Antibody variants against a UPF0102 protein

The target is UPF0102 protein HMPREF9290_1074, from Bacillota.

Target sequence: MTTYKKTVGDFGEDLVEEYLRNKGYDILYRNFRKPFGEIDIIARIDEIVVFVEVKTRKNKYFANPSEAVTISKQQKIIKASQAYLMENDLTDSIIRFDVAEVIRVDWEINYIENAF

Starting antibody Fv, numbered sequentially along each chain: VH: QVQLVESGGGVVRPGRSLRLSCAASGFTFSNFDMNWVRQAPGKGLEWVAYISSDGSDIYYRDSVKGRFTISRDDSKNTLYLQMNSLRTEDTAVYYCARNGVPIVNPDVRLHLLVVWGLGTTVTVSS VL: DIVMTQSPLSLSVTPGEPASISCRSSQSLVNPYGLILLDWYLQKPGHSPQLLIYLVSLRGSGVPDRFSGSGSGTEYTLKISRVEAEDVGVYYCMQGLQFPPTFGQGTKLEIK

Structure prediction before any mutation:
Amino acid sequence: MTTYKKTVGDFGEDLVEEYLRNKGYDILYRNFRKPFGEIDIIARIDEIVVFVEVKTRKNKYFANPSEAVTISKQQKIIKASQAYLMENDLTDSIIRFDVAEVIRVDWEINYIENAF
Amino acid sequence: QVQLVESGGGVVRPGRSLRLSCAASGFTFSNFDMNWVRQAPGKGLEWVAYISSDGSDIYYRDSVKGRFTISRDDSKNTLYLQMNSLRTEDTAVYYCARNGVPIVNPDVRLHLLVVWGLGTTVTVSS
Amino acid sequence: DIVMTQSPLSLSVTPGEPASISCRSSQSLVNPYGLILLDWYLQKPGHSPQLLIYLVSLRGSGVPDRFSGSGSGTEYTLKISRVEAEDVGVYYCMQGLQFPPTFGQGTKLEIK
């Protein structure tokens, strides 16, 4: 059995997954990828399916503009979410788009519901 | 299973009224935007009216504005179209149609017609 | 209103051969998020319409992968790689960008 090294991004996503589970979310899928977009974490709480973009920040005091979820990235996430819902027969769901910011200095999570 | 079933169609003379109903089942009706779409005999599809899930936004095609009223009763899982002052050009099969999944952020609204009813026929002739 | 123009209006295809249907919009269908609100519907004989393709290129539930959509700007194309007898019907493009939503005239697909 080969042990893989975790990247900083993989560790951040693991932390966000645990954060969501501790808040009562069910994790439906991770790293959903299509040629036109991708989604880091897909979760559910009550009747809401939640699509989560995970991004990292150096610290909690200000965000570098390059660390923001751009309009182009938001468009790709929205498009990929529609594909996920159709492929998994979840077309009766309410959906929400969240952003999880992982603060690398202390690995804290700033979770933003309904970010876009 | 998700289903939409229209009723209330019939044959009427010009100037008369009809009320169409669309019974919804298999999904949480109150979460979804709803539409009426019609199709004249041998012709293409034509959107007629829209109502948002909370009833706050209503739109009509110009040719029916002032004559038709779209409404919904979420307690009965039913969409309505009140058609007054009917004209021969209103002759068509009328479909109700449900929008795609609601997105919590209303600014990210996608208007696509995911679920269609069976249709009910309205004939306006003298 | 945004005018949607389809061509051809009628198409007769030998089974197993490809088919292509064009749709042109009178203006851009891009929303503020960069999504192109162009969908395709199929109405089989004697049935109500069904969603076939949405957001230009995404297949609806249960739609076979022989159906594909493409396009940008004001020009869009629906392709069927190998036409089957069950594909007979009328194909409509629709814009969902602004009220009123508008359909193309329809393209009737028949088998030779």
């Amino acid at each position: 059995m080969t042990t893989y090294k975790k990247t900083v991004g993989d560790f951040g996503e693991d932390l966000v997954e645990e954060y969501l589970r501790n808040k009562g979310y069910d994790i439906l899928y991770r790293n959903f990828r299509k040629p036109f977009g991708e989604i880091d974490i897909i979760a559910r709480i009550d009747e809401i399916v939640v699509f989560v973009e995970v991004k990292t920040r150096k610290n909690k005091y200000f965000a570098n503009p390059s660390e923001a979820v751009t309009i182009s990235k938001q468009q790709k996430i929205i498009k990929a979410s529609q594909a996920y819902l159709m492929e998994n027969d979840l077309t009766d769901s309410i959906i929400r788009f969240d952003v999880a910011e992982v603060i690398r200095v202390d690995w804290e999570i700033n979770y933003i519901e309904n970010a876009f | 299973q998700v289903q939409l079933v229209e009723s209330g169609g019939g044959v009427v003379r010009p100037g008369r009224s009809l009320r169409l109903s669309c019974a919804a089942s298999g999904f949480t009706f109150s979460n979804f935007d709803m539409n009426w779409v019609r199709q004249a005999p041998g012709k293409g599809l034509e959107w007629v009216a829209y109502i948002s899930s909370d009833g706050s936004d209503i739109y009509y095609r110009d040719s029916v504005k002032g004559r038709f009223t779209i409404s919904r009763d979420d307690s009965k899982n039913t969409l309505y179209l009140q058609m007054n002052s009917l004209r021969t050009e209103d002759t068509a099969v009328y479909y109700c149609a449900r929008n795609g999944v609601p997105i919590v952020n209303p600014d990210v609204r996608l208007h696509l017609l995911v679920v269609w009813g069976l249709g009910t026929t309205v004939t306006v002739s003298s | 209103d945004i005018v949607m123009t389809q061509s051809p209006l009628s198409l007769s295809v030998t089974p197993g051969e490809p088919a292509s249907i064009s749709c042109r919009s009178s203006q851009s269908l891009v929303n503020p998020y960069g999504l192109i609100l162009l969908d395709w519907y199929l109405q089989k004989p004697g049935h109500s319409p069904q969603l076939l393709i949405y957001l230009v290129s995404l297949r609806g539930s249960g739609v076979p992968d022989r159906f594909s959509g493409s396009g940008s700007g004001t020009e869009y194309t629906l392709k069927i790689s190998r036409v089957e007898a069950e594909d007979v019907g009328v194909y409509y493009c629709m814009q969902g960008l602004q009220f009123p939503p508008t359909f193309g005239q329809g393209t009737k697909l028949e088998i030779k």

All structures and effects on binding described here are computed predictions, not measurements.

Is VH V101L a gain or a loss for binding?

Result: A large predicted loss, so the starting design remains the reference, the best so far. VH Val101, in CDR-H3, rests against target Leu85, Thr91 and Ile95. Leucine is also hydrophobic, so its shape may be at fault, but the variant has no reliable modelled pose to confirm this.

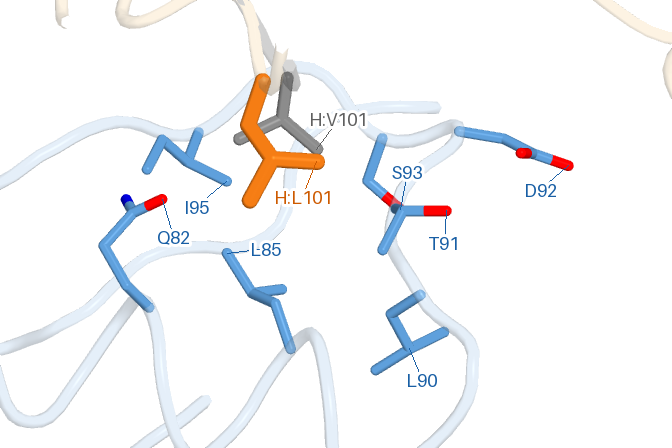
VH V101L near target Leu85, Thr91 and Ile95, with the old side chain gray, the new one orange and target residues blue. Each close-up shows one of several predicted models, with close polar atoms joined by dashes; some don't hold up in repeat predictions, and the text doesn't count them.

Does VH T28Y do anything to binding at all?

Result: Not really; it is predicted to be neutral, and the reference stands. In CDR-H1, VH Thr28 makes a backbone hydrogen bond to target Asp92, whereas tyrosine finds no lasting contact. VH Arg98 gains a salt bridge to the same aspartate, which may compensate.

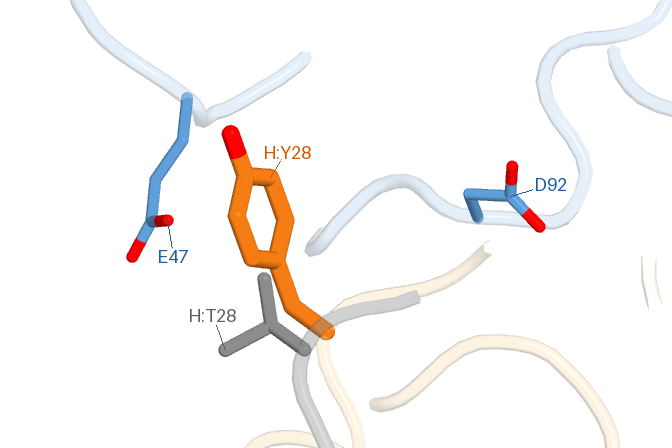
VH T28Y with target Glu47 and Asp92.

Is the VH V108I variant a stronger binder?

Result: Yes, it is predicted to be stronger and becomes the reference. Valine at this CDR-H3 position touches target Ile78; isoleucine also reaches target Phe97 and Phe116. The extra carbon probably fills space in this hydrophobic patch.

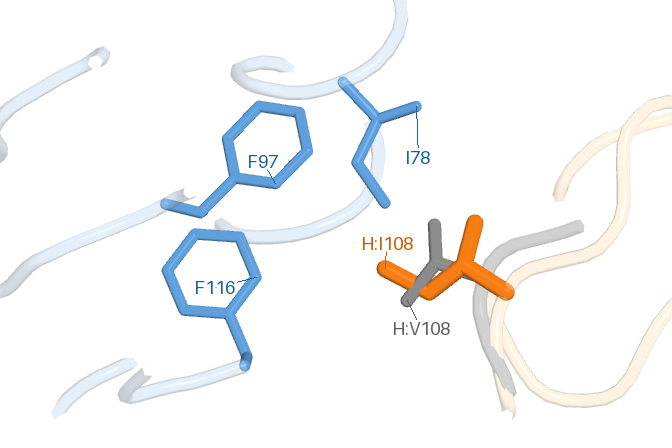
VH V108I with target Ile78, Phe97 and Phe116.

Would VH V104A count as a gain or a loss?

Result: A predicted loss, so valine stays. Both residues at this CDR-H3 position hydrogen-bond to target Ile95, backbone to backbone, and lie against target Arg96. The partners alone do not explain the drop, though alanine may bury less surface.

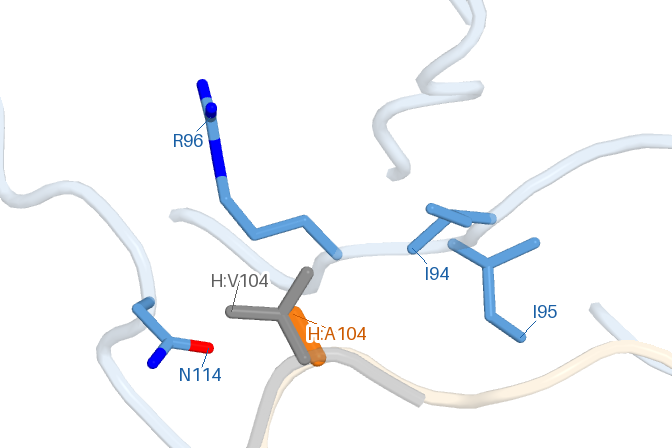
VH V104A with target Ile94, Ile95, Arg96 and Asn114.

Does VL Y33E have any effect on binding?

Result: Yes, it greatly weakens predicted binding and is dropped. In the reference, the ring of VL Tyr33 in CDR-L1 leans on target Ile78. The variant cannot be placed with confidence, but a charged glutamate is plausibly a poor substitute beside that hydrophobic helix residue.

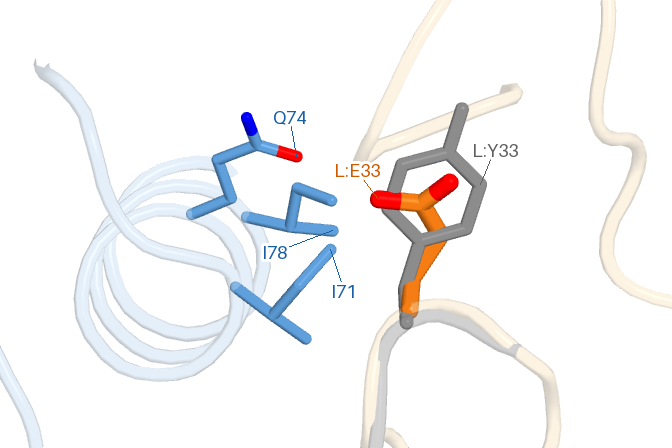
VL Y33E laid onto the reference pose, with target Ile71, Gln74 and Ile78.

Does VH L110T make a stronger binder?

Result: No, the design is predicted to be far weaker, and leucine is retained. VH Leu110 in CDR-H3 sits against target Gln82, in a helix, while threonine makes no consistent contact. The shorter, more polar side chain probably cannot span the gap.

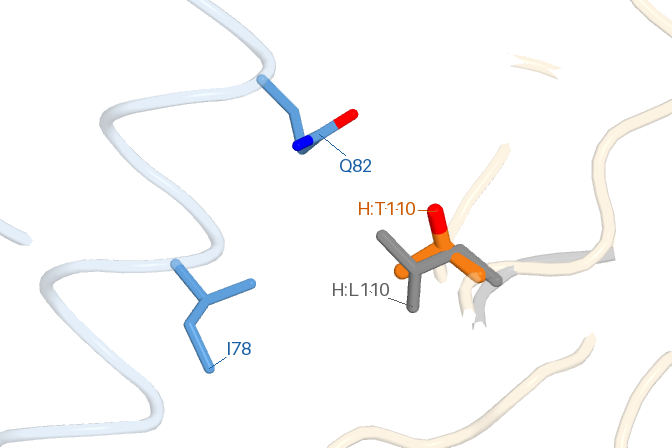
VH L110T with target Ile78 and Gln82.

Does binding gain or lose from VL L35G?

Result: It is predicted to lose heavily, leaving the reference unchanged. VL Leu35 in CDR-L1 covers target Gln75, Ile78 and Lys79 along a helix. The variant's pose is uncertain, but glycine has no side chain to cover that surface and may also loosen the loop.

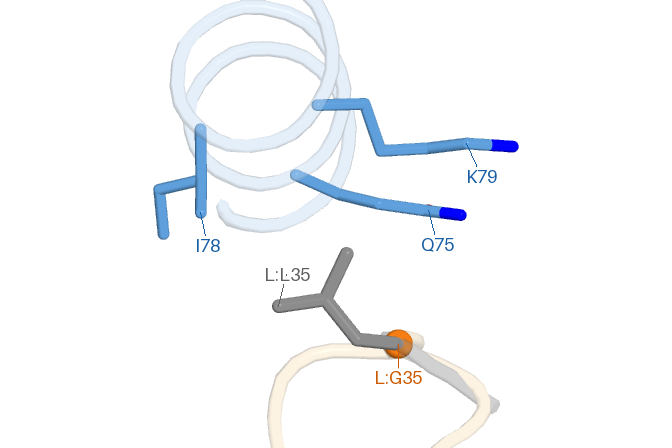
VL L35G laid onto the reference pose, with target Gln75, Ile78 and Lys79.

Does VH I103V alter binding at all?

Result: Yes, it weakens computed binding, so isoleucine stays. Either residue at this CDR-H3 position meets target Ile95 and Phe97, although valine, a carbon smaller, may fit them less snugly. Elsewhere, VL Leu58 loses touch with target Lys79, which could contribute.

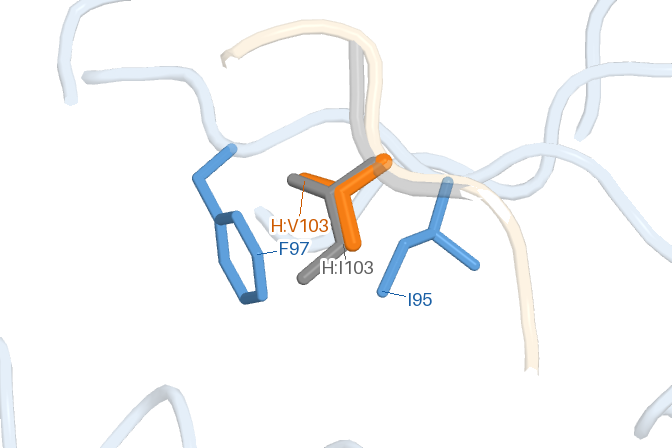
VH I103V with target Ile95 and Phe97.

Is the design with VH P102L a stronger binder?

Result: No, it is expected to bind about as well, and proline stays. Leucine preserves this CDR-H3 position's contact with target Ile94 and its backbone pairing with target Ile95. Unlike proline it has a backbone NH, and the pairing extends to target Ser93, but without evident benefit.

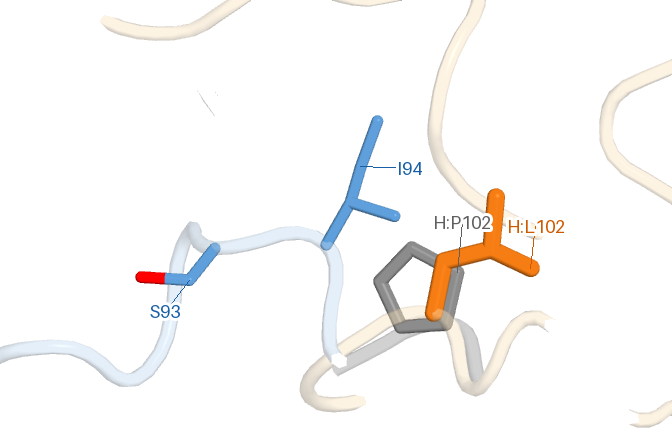
VH P102L with target Ser93 and Ile94.

Would you call VL G34L a gain or a loss?

Result: A predicted gain, and it joins VH V108I in the reference. VL Gly34 in CDR-L1 offers a backbone hydrogen bond to target Gln75. Leucine instead settles against target Ile71 and Gln75, suggesting that covering this helical surface is worth more than that bond.

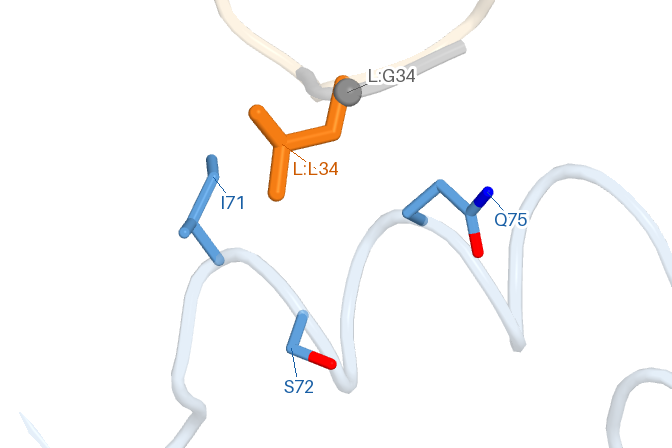
VL G34L with target Ile71, Ser72 and Gln75.

Does VH F27V make any difference to binding?

Result: Not really; the prediction is neutral and the change is not kept. Phenylalanine and valine at this CDR-H1 position both merely graze target Asp92, so the ring appears to add little to the interface.

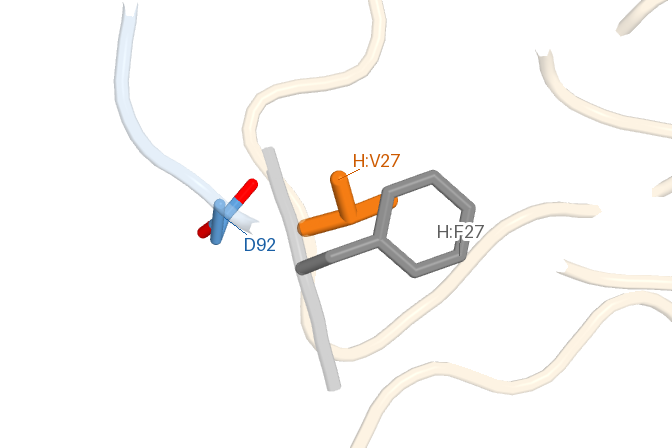
VH F27V with target Asp92.

Does the VH N105S variant bind more strongly?

Result: No, its predicted binding is far weaker, and asparagine stays. VH Asn105 in CDR-H3 lies against target Phe116. Serine gives this up for a backbone hydrogen bond to target Asn114, apparently a poor exchange for an amide side chain that reaches the aromatic residue.

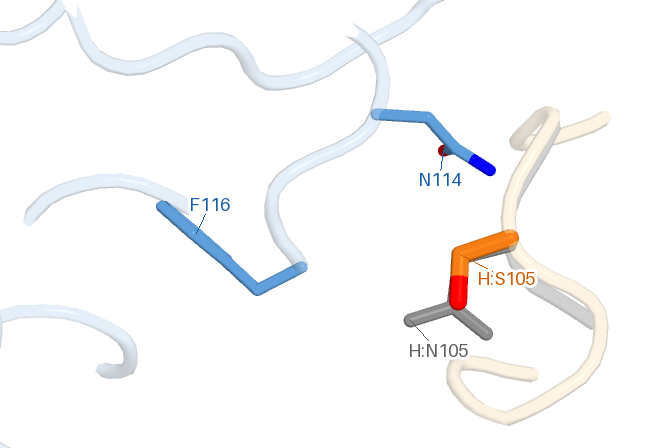
VH N105S with target Asn114 and Phe116.

Is VH V101Q a gain for binding, or a loss?

Result: Seemingly neither; the prediction is a wash, and valine stays. Glutamine keeps valine's contacts with target Leu85 and Ile95, replaces packing against target Thr91 with a hydrogen bond between backbones, and adds a hydrogen bond to target Gln82. These polar contacts may offset the loss of valine's compact fit.

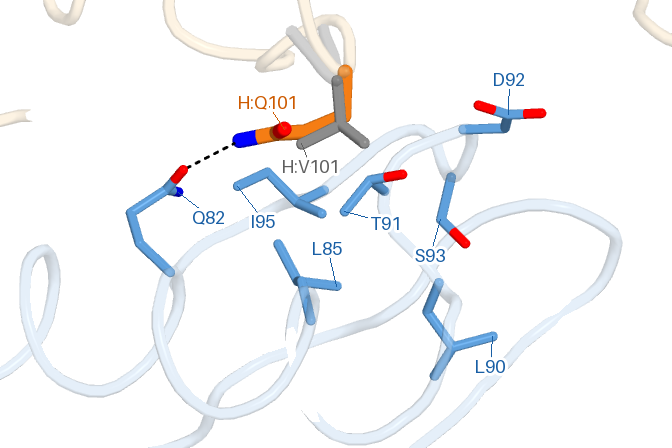
VH V101Q with target Gln82, Leu85, Thr91 and Ile95.

Does VH V114L do anything to binding?

Result: Yes, it strengthens predicted binding and is carried into the reference. VH Val114 in CDR-H3 has no persistent contact with the target. The longer leucine reaches target Met86 and Thr91, probably burying nonpolar surface that valine leaves uncovered.

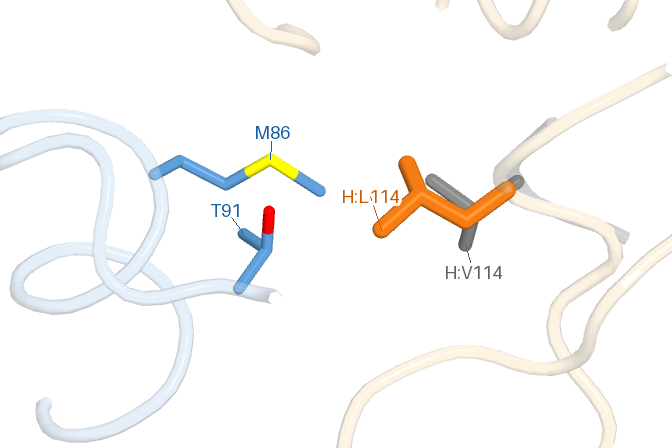
VH V114L with target Met86 and Thr91.

Is the VH V101I design a stronger binder?

Result: No, it is predicted to be weaker, and the reference holds. Like valine, isoleucine touches target Leu85, Thr91 and Ile95. Elsewhere, VH Pro102 picks up target Ser93 and VL Leu58 picks up target Lys79, while VH Val104 loses target Asn114. These shifts give no clear cause, but together with the leucine variant the outcome suggests that added hydrophobic bulk fits poorly here.

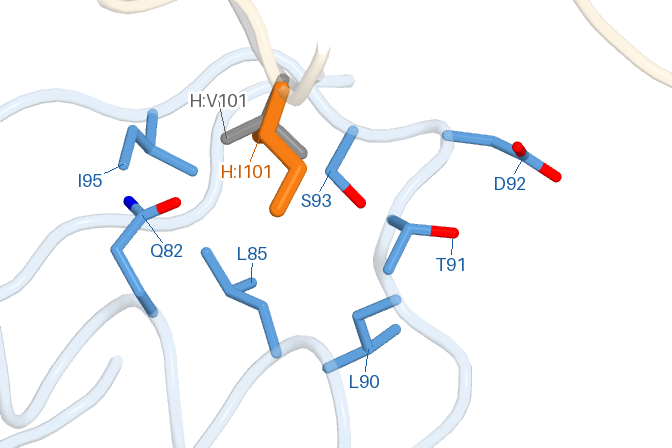
VH V101I with target Leu85, Thr91, Ser93 and Ile95.

On the current reference, is VH V104A a gain or a loss?

Result: A predicted loss, as before, so valine stays. Alanine keeps the backbone bond to target Ile95 and the contact with target Arg96, but misses target Asn114, which valine now touches. VH Pro102 gains contact with target Ser93, and VL Tyr33 parts from target Ile71. The repeated loss suggests that side-chain size matters here even with the backbone pairing intact.

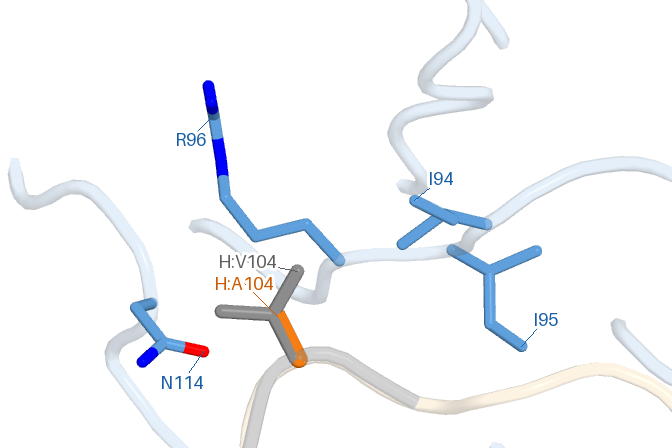
VH V104A with target Ile94, Ile95, Arg96 and Asn114.

The best design overall carries VH V108I/V114L and VL G34L. It is predicted to bind far better than the start, with a confidently modelled interface.

Final sequence: VH: QVQLVESGGGVVRPGRSLRLSCAASGFTFSNFDMNWVRQAPGKGLEWVAYISSDGSDIYYRDSVKGRFTISRDDSKNTLYLQMNSLRTEDTAVYYCARNGVPIVNPDIRLHLLLVWGLGTTVTVSS VL: DIVMTQSPLSLSVTPGEPASISCRSSQSLVNPYLLILLDWYLQKPGHSPQLLIYLVSLRGSGVPDRFSGSGSGTEYTLKISRVEAEDVGVYYCMQGLQFPPTFGQGTKLEIK

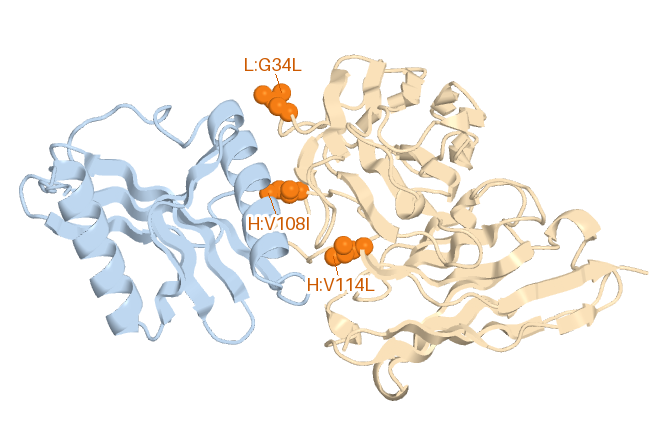
The whole final complex, with the target pale blue, the binder pale orange and the side chains that differ from the start as orange spheres.

What does this target want from a binder? The predictions favor a CDR-H3 that pairs its backbone with the target strand at Ile95, through VH Pro102 and Val104, and covers the surrounding surface. They prefer isoleucine at VH 103 against target Ile95 and Phe97, valine at VH 104, asparagine at VH 105 against target Phe116, and leucine at VH 110 against target Gln82. In CDR-L1, they favor aromatic VL Tyr33 and aliphatic VL Leu35 around target Ile78.

Larger hydrophobic side chains are favored where they reach new surface: isoleucine at VH 108 for target Phe97 and Phe116, leucine at VH 114 for target Met86 and Thr91, and leucine at VL 34 for target Ile71. At VH 101, compact valine suits the site and glutamine is tolerated.

The predictions argue against leucine or isoleucine at VH 101, glutamate at VL 33, and smaller side chains at VH 103, 104, 105 and 110 or VL 35. The changes tried at VH 27, 28 and 102 make little difference, and a new hydrogen bond alone is no assurance of stronger predicted binding.